Substitutions in a minibinder against a Mor transcription activator domain-containing protein

A phenylalanine on one helix of the target, a Mor transcription activator domain-containing protein, lies against the first helix of an 80-residue minibinder. The binder's other two helices meet neighbouring helices and loops. Every structure and effect described here is computed, and none is measured.

Target sequence: MRYETLPFETLQLVLDEENYKKVLKFCAGYAITFPKGKIIPELIMDSYKKMRKVGMSKPSTVAKLAEEFGKSKRWIYQILKENGL

Starting binder: HHHAPSTAAERRAAEERARREAEFLGVIREIMAELLAKQDPNSPFVRTIRRLIRENANNFEIMLQLFANLILYLAAKKKQ

Structure prediction before any mutation:
Amino acid sequence: MRYETLPFETLQLVLDEENYKKVLKFCAGYAITFPKGKIIPELIMDSYKKMRKVGMSKPSTVAKLAEEFGKSKRWIYQILKENGL
Amino acid sequence: HHHAPSTAAERRAAEERARREAEFLGVIREIMAELLAKQDPNSPFVRTIRRLIRENANNFEIMLQLFANLILYLAAKKKQ
């Protein structure tokens, strides 16, 4: 199983300095680890259902979700399969 | 009784943890609102994460997961 870590560099890329320091206040001086398995399937499932409801095809929806979440299409298909879609 | 007594030290430690989690929850909630205000409000991702934030506002574990998801999403959009 592959793990992803949310290193301080990633936080600095997204957060301004003030907000980065606020988050660091609650860290023990170590990188925050947000393993890949912490992505909430409900976020994927809800977005998928909304796109399908407005007429997007399953392949097009999966491609857009993969792009938006920075994941592969295979990863998105696996999440859908695990949740009965 | 599922709230069986613990030592005073254990109870104090649990209370301090809860206080720090509530403080951190407030911080990440504010940061997420700032980040999302800069995004396309019609994006399915943005609409979904805003809804999940509202529905889970007091659940620290879920809110931390939402924060991580938002950070990773935005970082991926910034990569070249």

Each variant is compared with the parent sequence, the best design up to that point. Residues belong to the binder unless marked as the target's.

In the first helix, R20 grazes target F26. In the second, T48 lies against target L43 and hydrogen-bonds to target D46. Is predicted binding lower or higher after R20H/T48L?

Prediction: Higher, and this variant becomes the parent sequence. H20 hydrogen-bonds to the backbone of target F26 and rests against target F26 and Y30, while R17 also reaches target Y30. L48 gives up the hydrogen bond and meets target L43 and F69. Either the histidine ring among aromatics or the leucine on a nonpolar patch could explain the gain.

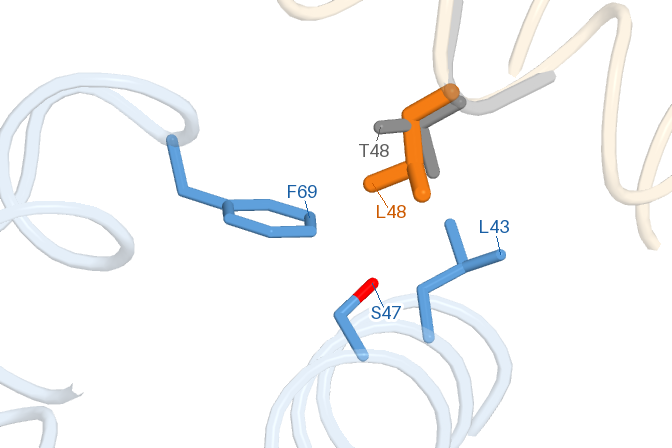
T48L near target L43, S47 and F69, with the old side chain gray, the new one orange and target residues blue. Throughout, dashed lines are the polar contacts of just the one model drawn; the description keeps to bonds found in a majority of the models.

R47 has no lasting contact, and L48 touches target L43 and F69. Is it true that R47E/L48D would impair predicted recognition of the target?

Prediction: Not true; recognition stays about steady, and the parent sequence is kept. E47 makes no lasting contact either, and D48 still touches target L43. Tolerance of aspartate suggests that position 48 need not be hydrophobic.

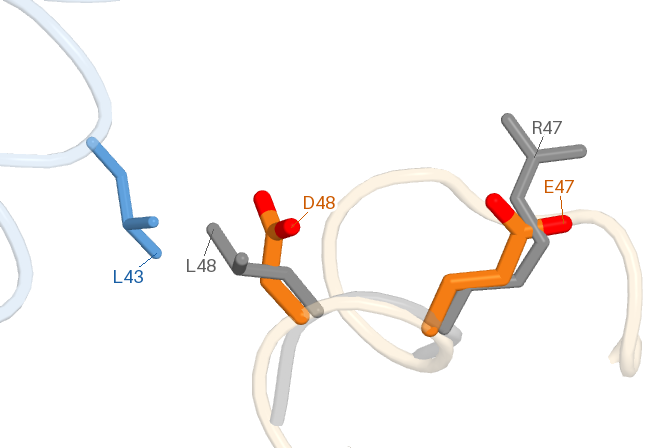
R47E/L48D, shown with target L43.

E34 hydrogen-bonds to target N19 but sits near the like charge of target D16. P44 touches target E68, and L52 touches target L43. Does E34R/P44L/L52E do anything to modelled binding?

Prediction: Yes, it strengthens it greatly, giving a new parent sequence. R34 has no stable contact, and E52 stays against target L43. L44 adds a backbone hydrogen bond to target E68, and Y73 gains contact with target F69. Leucine has the backbone NH that proline lacks, which may help seat the second helix, although relief of charge repulsion is another candidate.

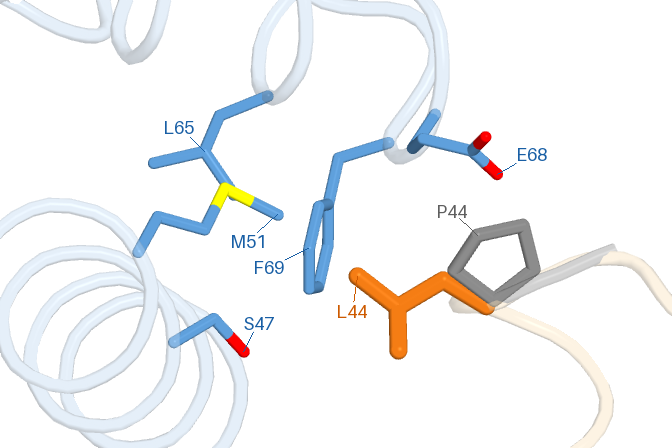
P44L near target S47, M51, L65, E68 and F69.

R34 is free of steady contacts. In the third helix, Q65 lies along target P35, G37 and I39, and L72 touches target L6 and K36. What happens to computed affinity when R34E/Q65E/L72E is introduced?

Prediction: Affinity holds about steady, so the parent sequence stays. E34 again meets target N19 and D16, and E65 keeps target P35 and I39. E72 trades target L6 for salt bridges to target K36 and K71, perhaps an even exchange.

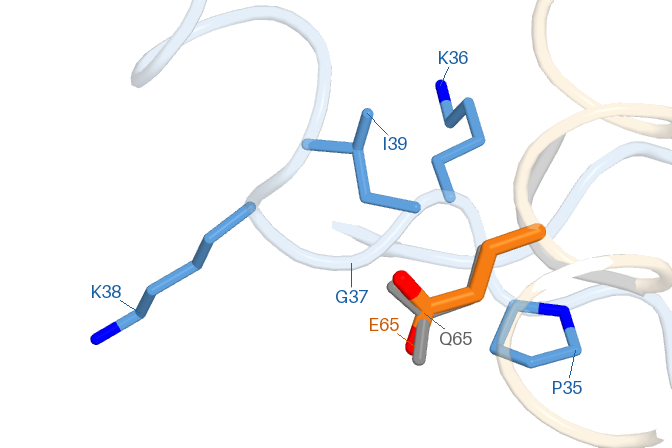
Q65E beside the target stretch from P35 to I39.

V27 touches target K22 and F26, and L64 touches target I32 and F34. N69 rests on target I40 and hydrogen-bonds to the backbone of target K36. Is predicted binding lower or higher after V27W/L64I/N69I?

Prediction: Much lower, and the variant is dropped. No reliable pose emerges, so the cause is uncertain. Tryptophan may be too bulky at 27, and isoleucine at 69 cannot form asparagine's side-chain hydrogen bond.

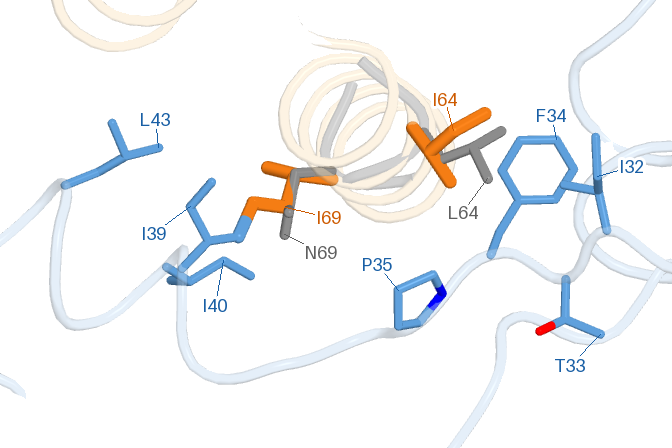
L64I/N69I near target I32, F34, P35, I39 and I40.

H20 and K78 hydrogen-bond to the backbone at target F26 and L13 respectively, and Q65 lies along the loop at target P35. Would H20L/Q65Y/K78S impair predicted recognition?

Prediction: Yes, severely; the parent sequence stands. L20 keeps its aromatic neighbours without the hydrogen bond, Y65 retains only target I39, and S78 loses contact. N69 also loses its bond to target K36. The loss of these polar anchors is a plausible cause.

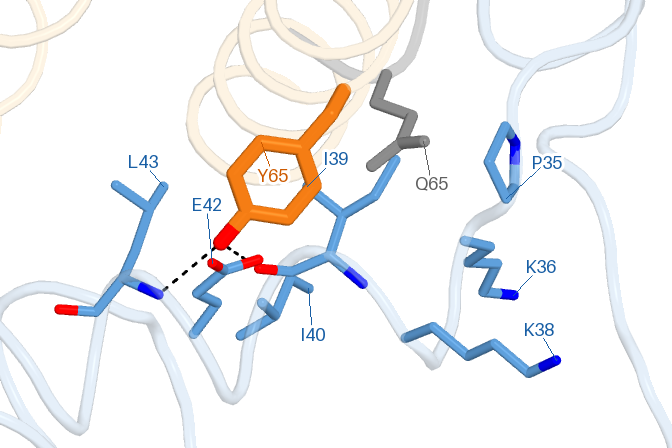
Q65Y near target P35, K36, K38 and I39.

I31 touches target N19, L44 meets target E68, and F67 sits against target L11 and F34. Does I31V/L44F/F67Y do anything to modelled binding?

Prediction: Yes, it weakens it greatly, and the variant is discarded. The binder finds no dependable placement. A tyrosine hydroxyl may be costly in the nonpolar surroundings of position 67, but the other substitutions could equally be responsible.

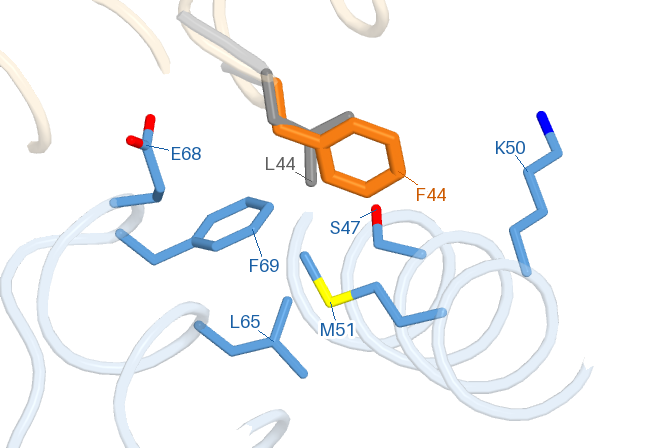
L44F near target S47, M51, E68 and F69.

E23 lies against target F26, and R51 is close to the like charge of target K50. What happens to computed affinity with E23F/R51Y?

Prediction: Affinity falls sharply, and the parent sequence remains. F23 still touches target F26, while Y51 has no steady partner. V27 loses target F26 and R17 loses target Y30, so the added ring may disturb how the first helix sits.

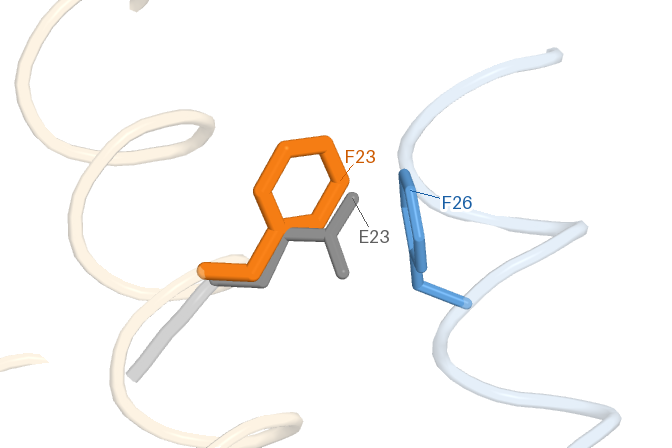
E23F beside target F26.

L48 touches target L43, L64 spans target I32 and F34, and K78 bonds to the backbone of target L13. Is predicted binding lower or higher after L48I/L64V/K78Y?

Prediction: Far lower, so none of these is kept. I48 preserves its contact, but the shorter V64 loses target I32, and Y78 only brushes target L13. Since position 48 tolerated aspartate, the other two are likelier causes.

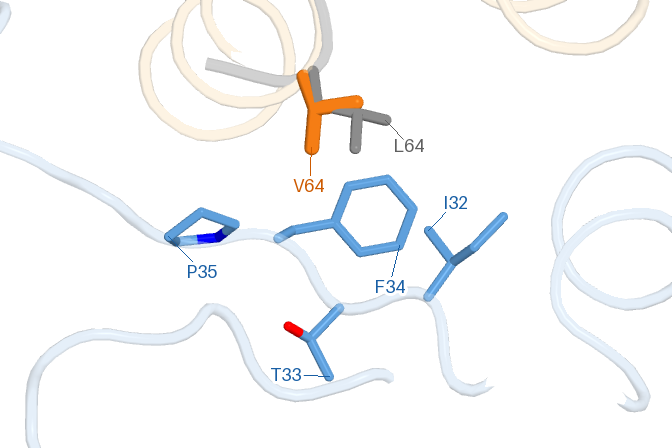
L64V near target I32, T33, F34 and P35.

H20 and L44 hydrogen-bond to target F26 and E68 respectively, while R34 has no steady partner. Is it true that H20R/R34E/L44P would impair predicted recognition?

Prediction: True, and markedly; the parent sequence is retained. R20 leaves the aromatic pair for the backbone of target K25, E34 returns to target N19, and P44 merely grazes target S47. R34E was tolerated in an earlier combination, which points to position 20, 44 or both.

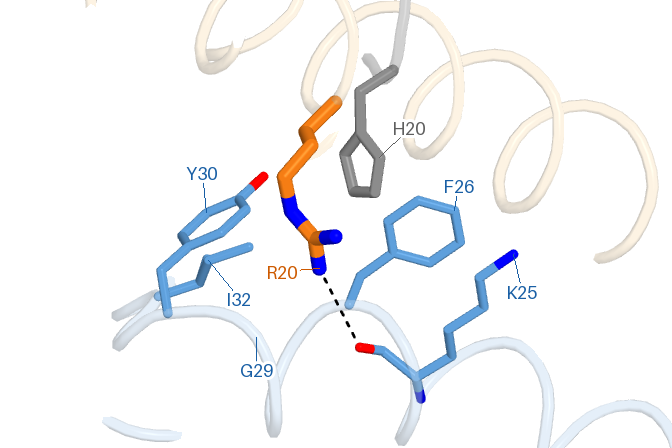
H20R near target K25, F26, Y30 and I32.

F45 rests on target F69, and K78 holds the backbone of target L13. Does F45Y/K78Y do anything to modelled binding?

Prediction: Yes, it weakens it substantially, and the variant is set aside. Y45 keeps target F69, but L48 loses target L43. Y78 touches target V14 without lysine's hydrogen bond. That bond is missing in every replacement of K78 so far, though the hydroxyl at 45 may also be costly.

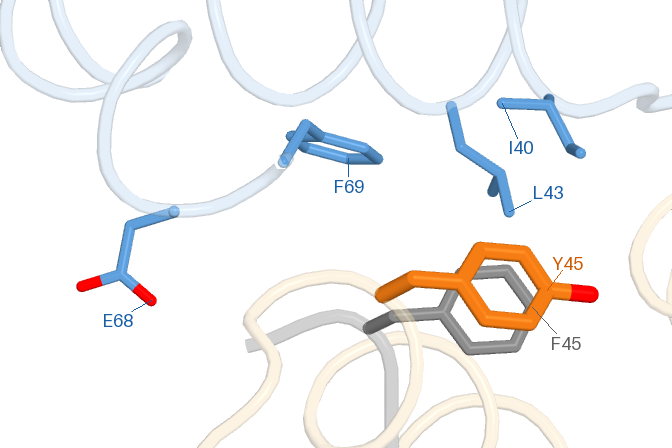
F45Y near target I40, L43, E68 and F69.

E23 touches target F26, and Q65 contacts target P35, G37 and I39. What happens to computed affinity when E23D/Q65L is introduced?

Prediction: Affinity falls steeply, leaving the parent sequence in place. D23 still touches target F26, and L65 meets target P35, K36 and I39. The contacts do not explain the drop. Aspartate's poorer helix propensity or a preference for polarity at 65 might.

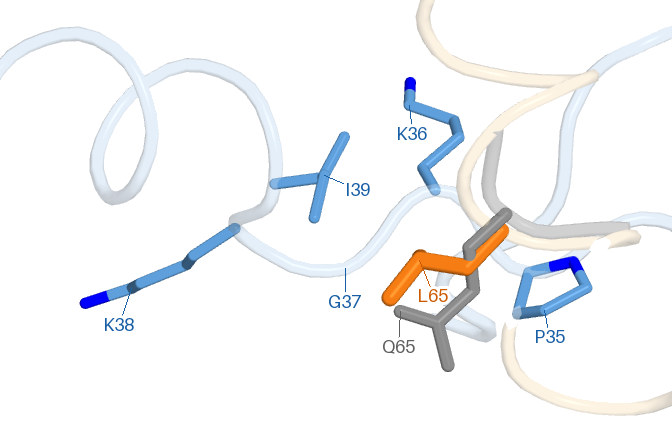
Q65L beside target P35, K36, G37, K38 and I39.

I62 brushes target I39, and L66 rests against it. Is predicted binding lower or higher after I62A/L66T?

Prediction: Much lower; the variant is not kept. Neither smaller residue holds a contact. L48 and E52 also lose target L43, and L64 loses target I32, suggesting that the larger side chains support the surrounding interface.

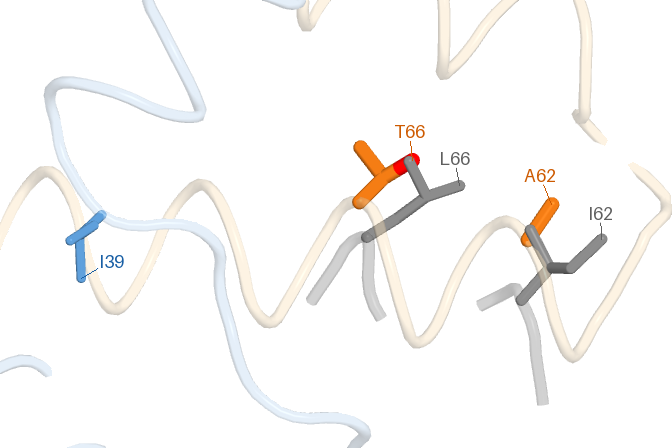
I62A/L66T, shown with target I39.

F24 nestles among target V23, F26, C27, I32 and F34. L35 skims target V14 and L15, and A68 touches target L6 and F34. Would F24M/L35N/A68R impair predicted recognition?

Prediction: Yes, heavily, and the parent sequence stays. M24 keeps only target F26, H20 loses its hydrogen bond, and N35 remains marginal. R68 gains a salt bridge to target E4 and a bond to the backbone of target T5. These apparently cannot repay the lost packing, and arginine's bulk may itself be disruptive.

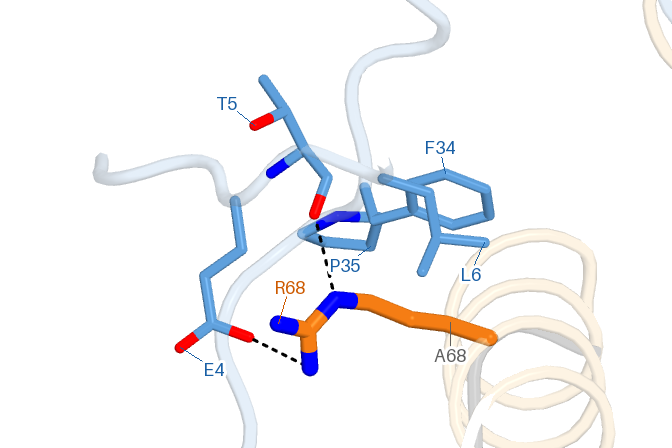
A68R near target E4, T5, L6 and F34.

Q65 lies along target P35, G37 and I39, and L72 touches target L6 and K36. Does Q65E/L72E do anything to modelled binding?

Prediction: Not really, it is about neutral, and the parent sequence is kept. E65 retains target P35 and I39, and E72 again pairs with target K36 and K71. The same pair with R34E was also neutral, so the charge at 34 seems to matter little.

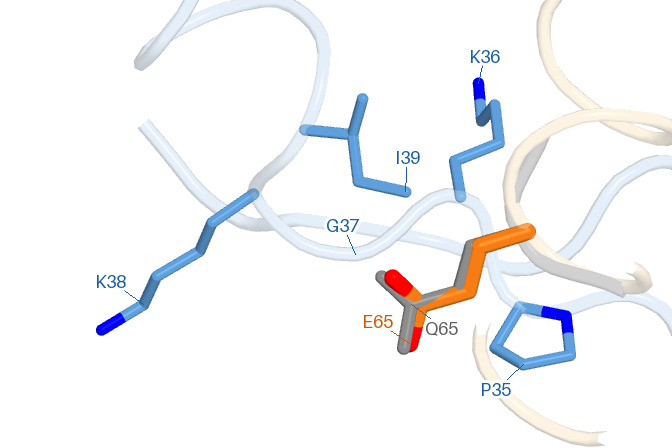
Q65E alongside target P35, K36, G37, K38 and I39.

F24 occupies the nonpolar patch between target V23 and F34, and R51 sits near target K50. What happens to computed affinity with F24V/R51K?

Prediction: Affinity falls a long way, and the variant is dropped. V24 reaches only target F26 and I32, K51 has no steady contact, and H20 loses its hydrogen bond. As with methionine, poorer filling of the patch is the likely reason.

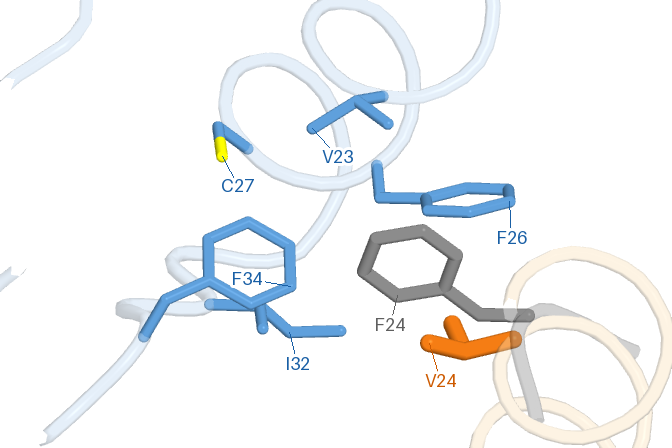
F24V among target V23, F26, C27, I32 and F34.

I31 touches target N19, Q65 lies by target P35, and F67 contacts target L11 and F34. Is predicted binding lower or higher after I31H/Q65E/F67H?

Prediction: Far lower, with no trustworthy pose, so the parent sequence stands. Q65E was tolerated alongside L72E, which casts suspicion on the histidines, both more polar than the residues they replace.

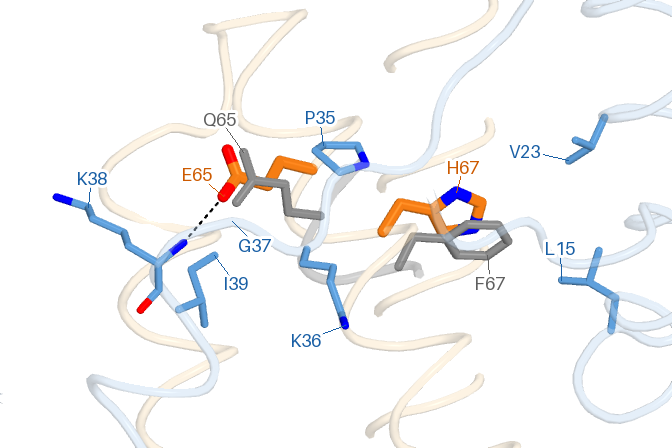
Q65E/F67H near target L15, V23, P35 and I39.

The best design overall carries R20H/E34R/P44L/T48L/L52E. It has a confidently modelled interface and is predicted to bind far better than the starting binder.

Final binder: HHHAPSTAAERRAAEERARHEAEFLGVIREIMARLLAKQDPNSLFVRLIRREIRENANNFEIMLQLFANLILYLAAKKKQ

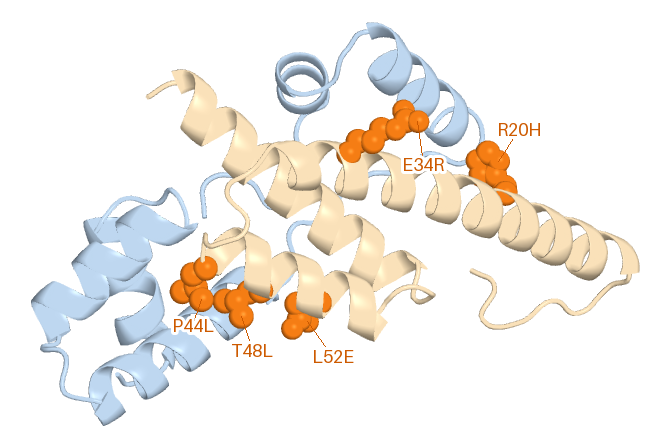
The final complex, with the target pale blue, the binder pale orange and side chains that differ from the start as orange spheres.

The predictions favor a nonpolar centre held by hydrogen bonds at its edges, although no substitution was tested alone. They favor phenylalanine at 24 to cover the patch around target F26 and F34, and at 45 and 67 against target F69 and L11. Leucines at 64 and 66 suit target I32 and I39. V27, I31 and the small A68 are best retained, as is I71, which touches target L6 through L15 and was never varied. Around this centre, they favor H20, N69 and K78 for bonds to the target backbone, and leucine at 44, whose own backbone bonds to target E68.

Positions 34, 47, 48, 65 and 72 accept acidic residues in the combinations tried, though new salt bridges bring no predicted gain. The changes to avoid are shrinking the central side chains or making them polar, adding bulky rings at 23, 27, 44 or 65, and giving up the backbone hydrogen bonds.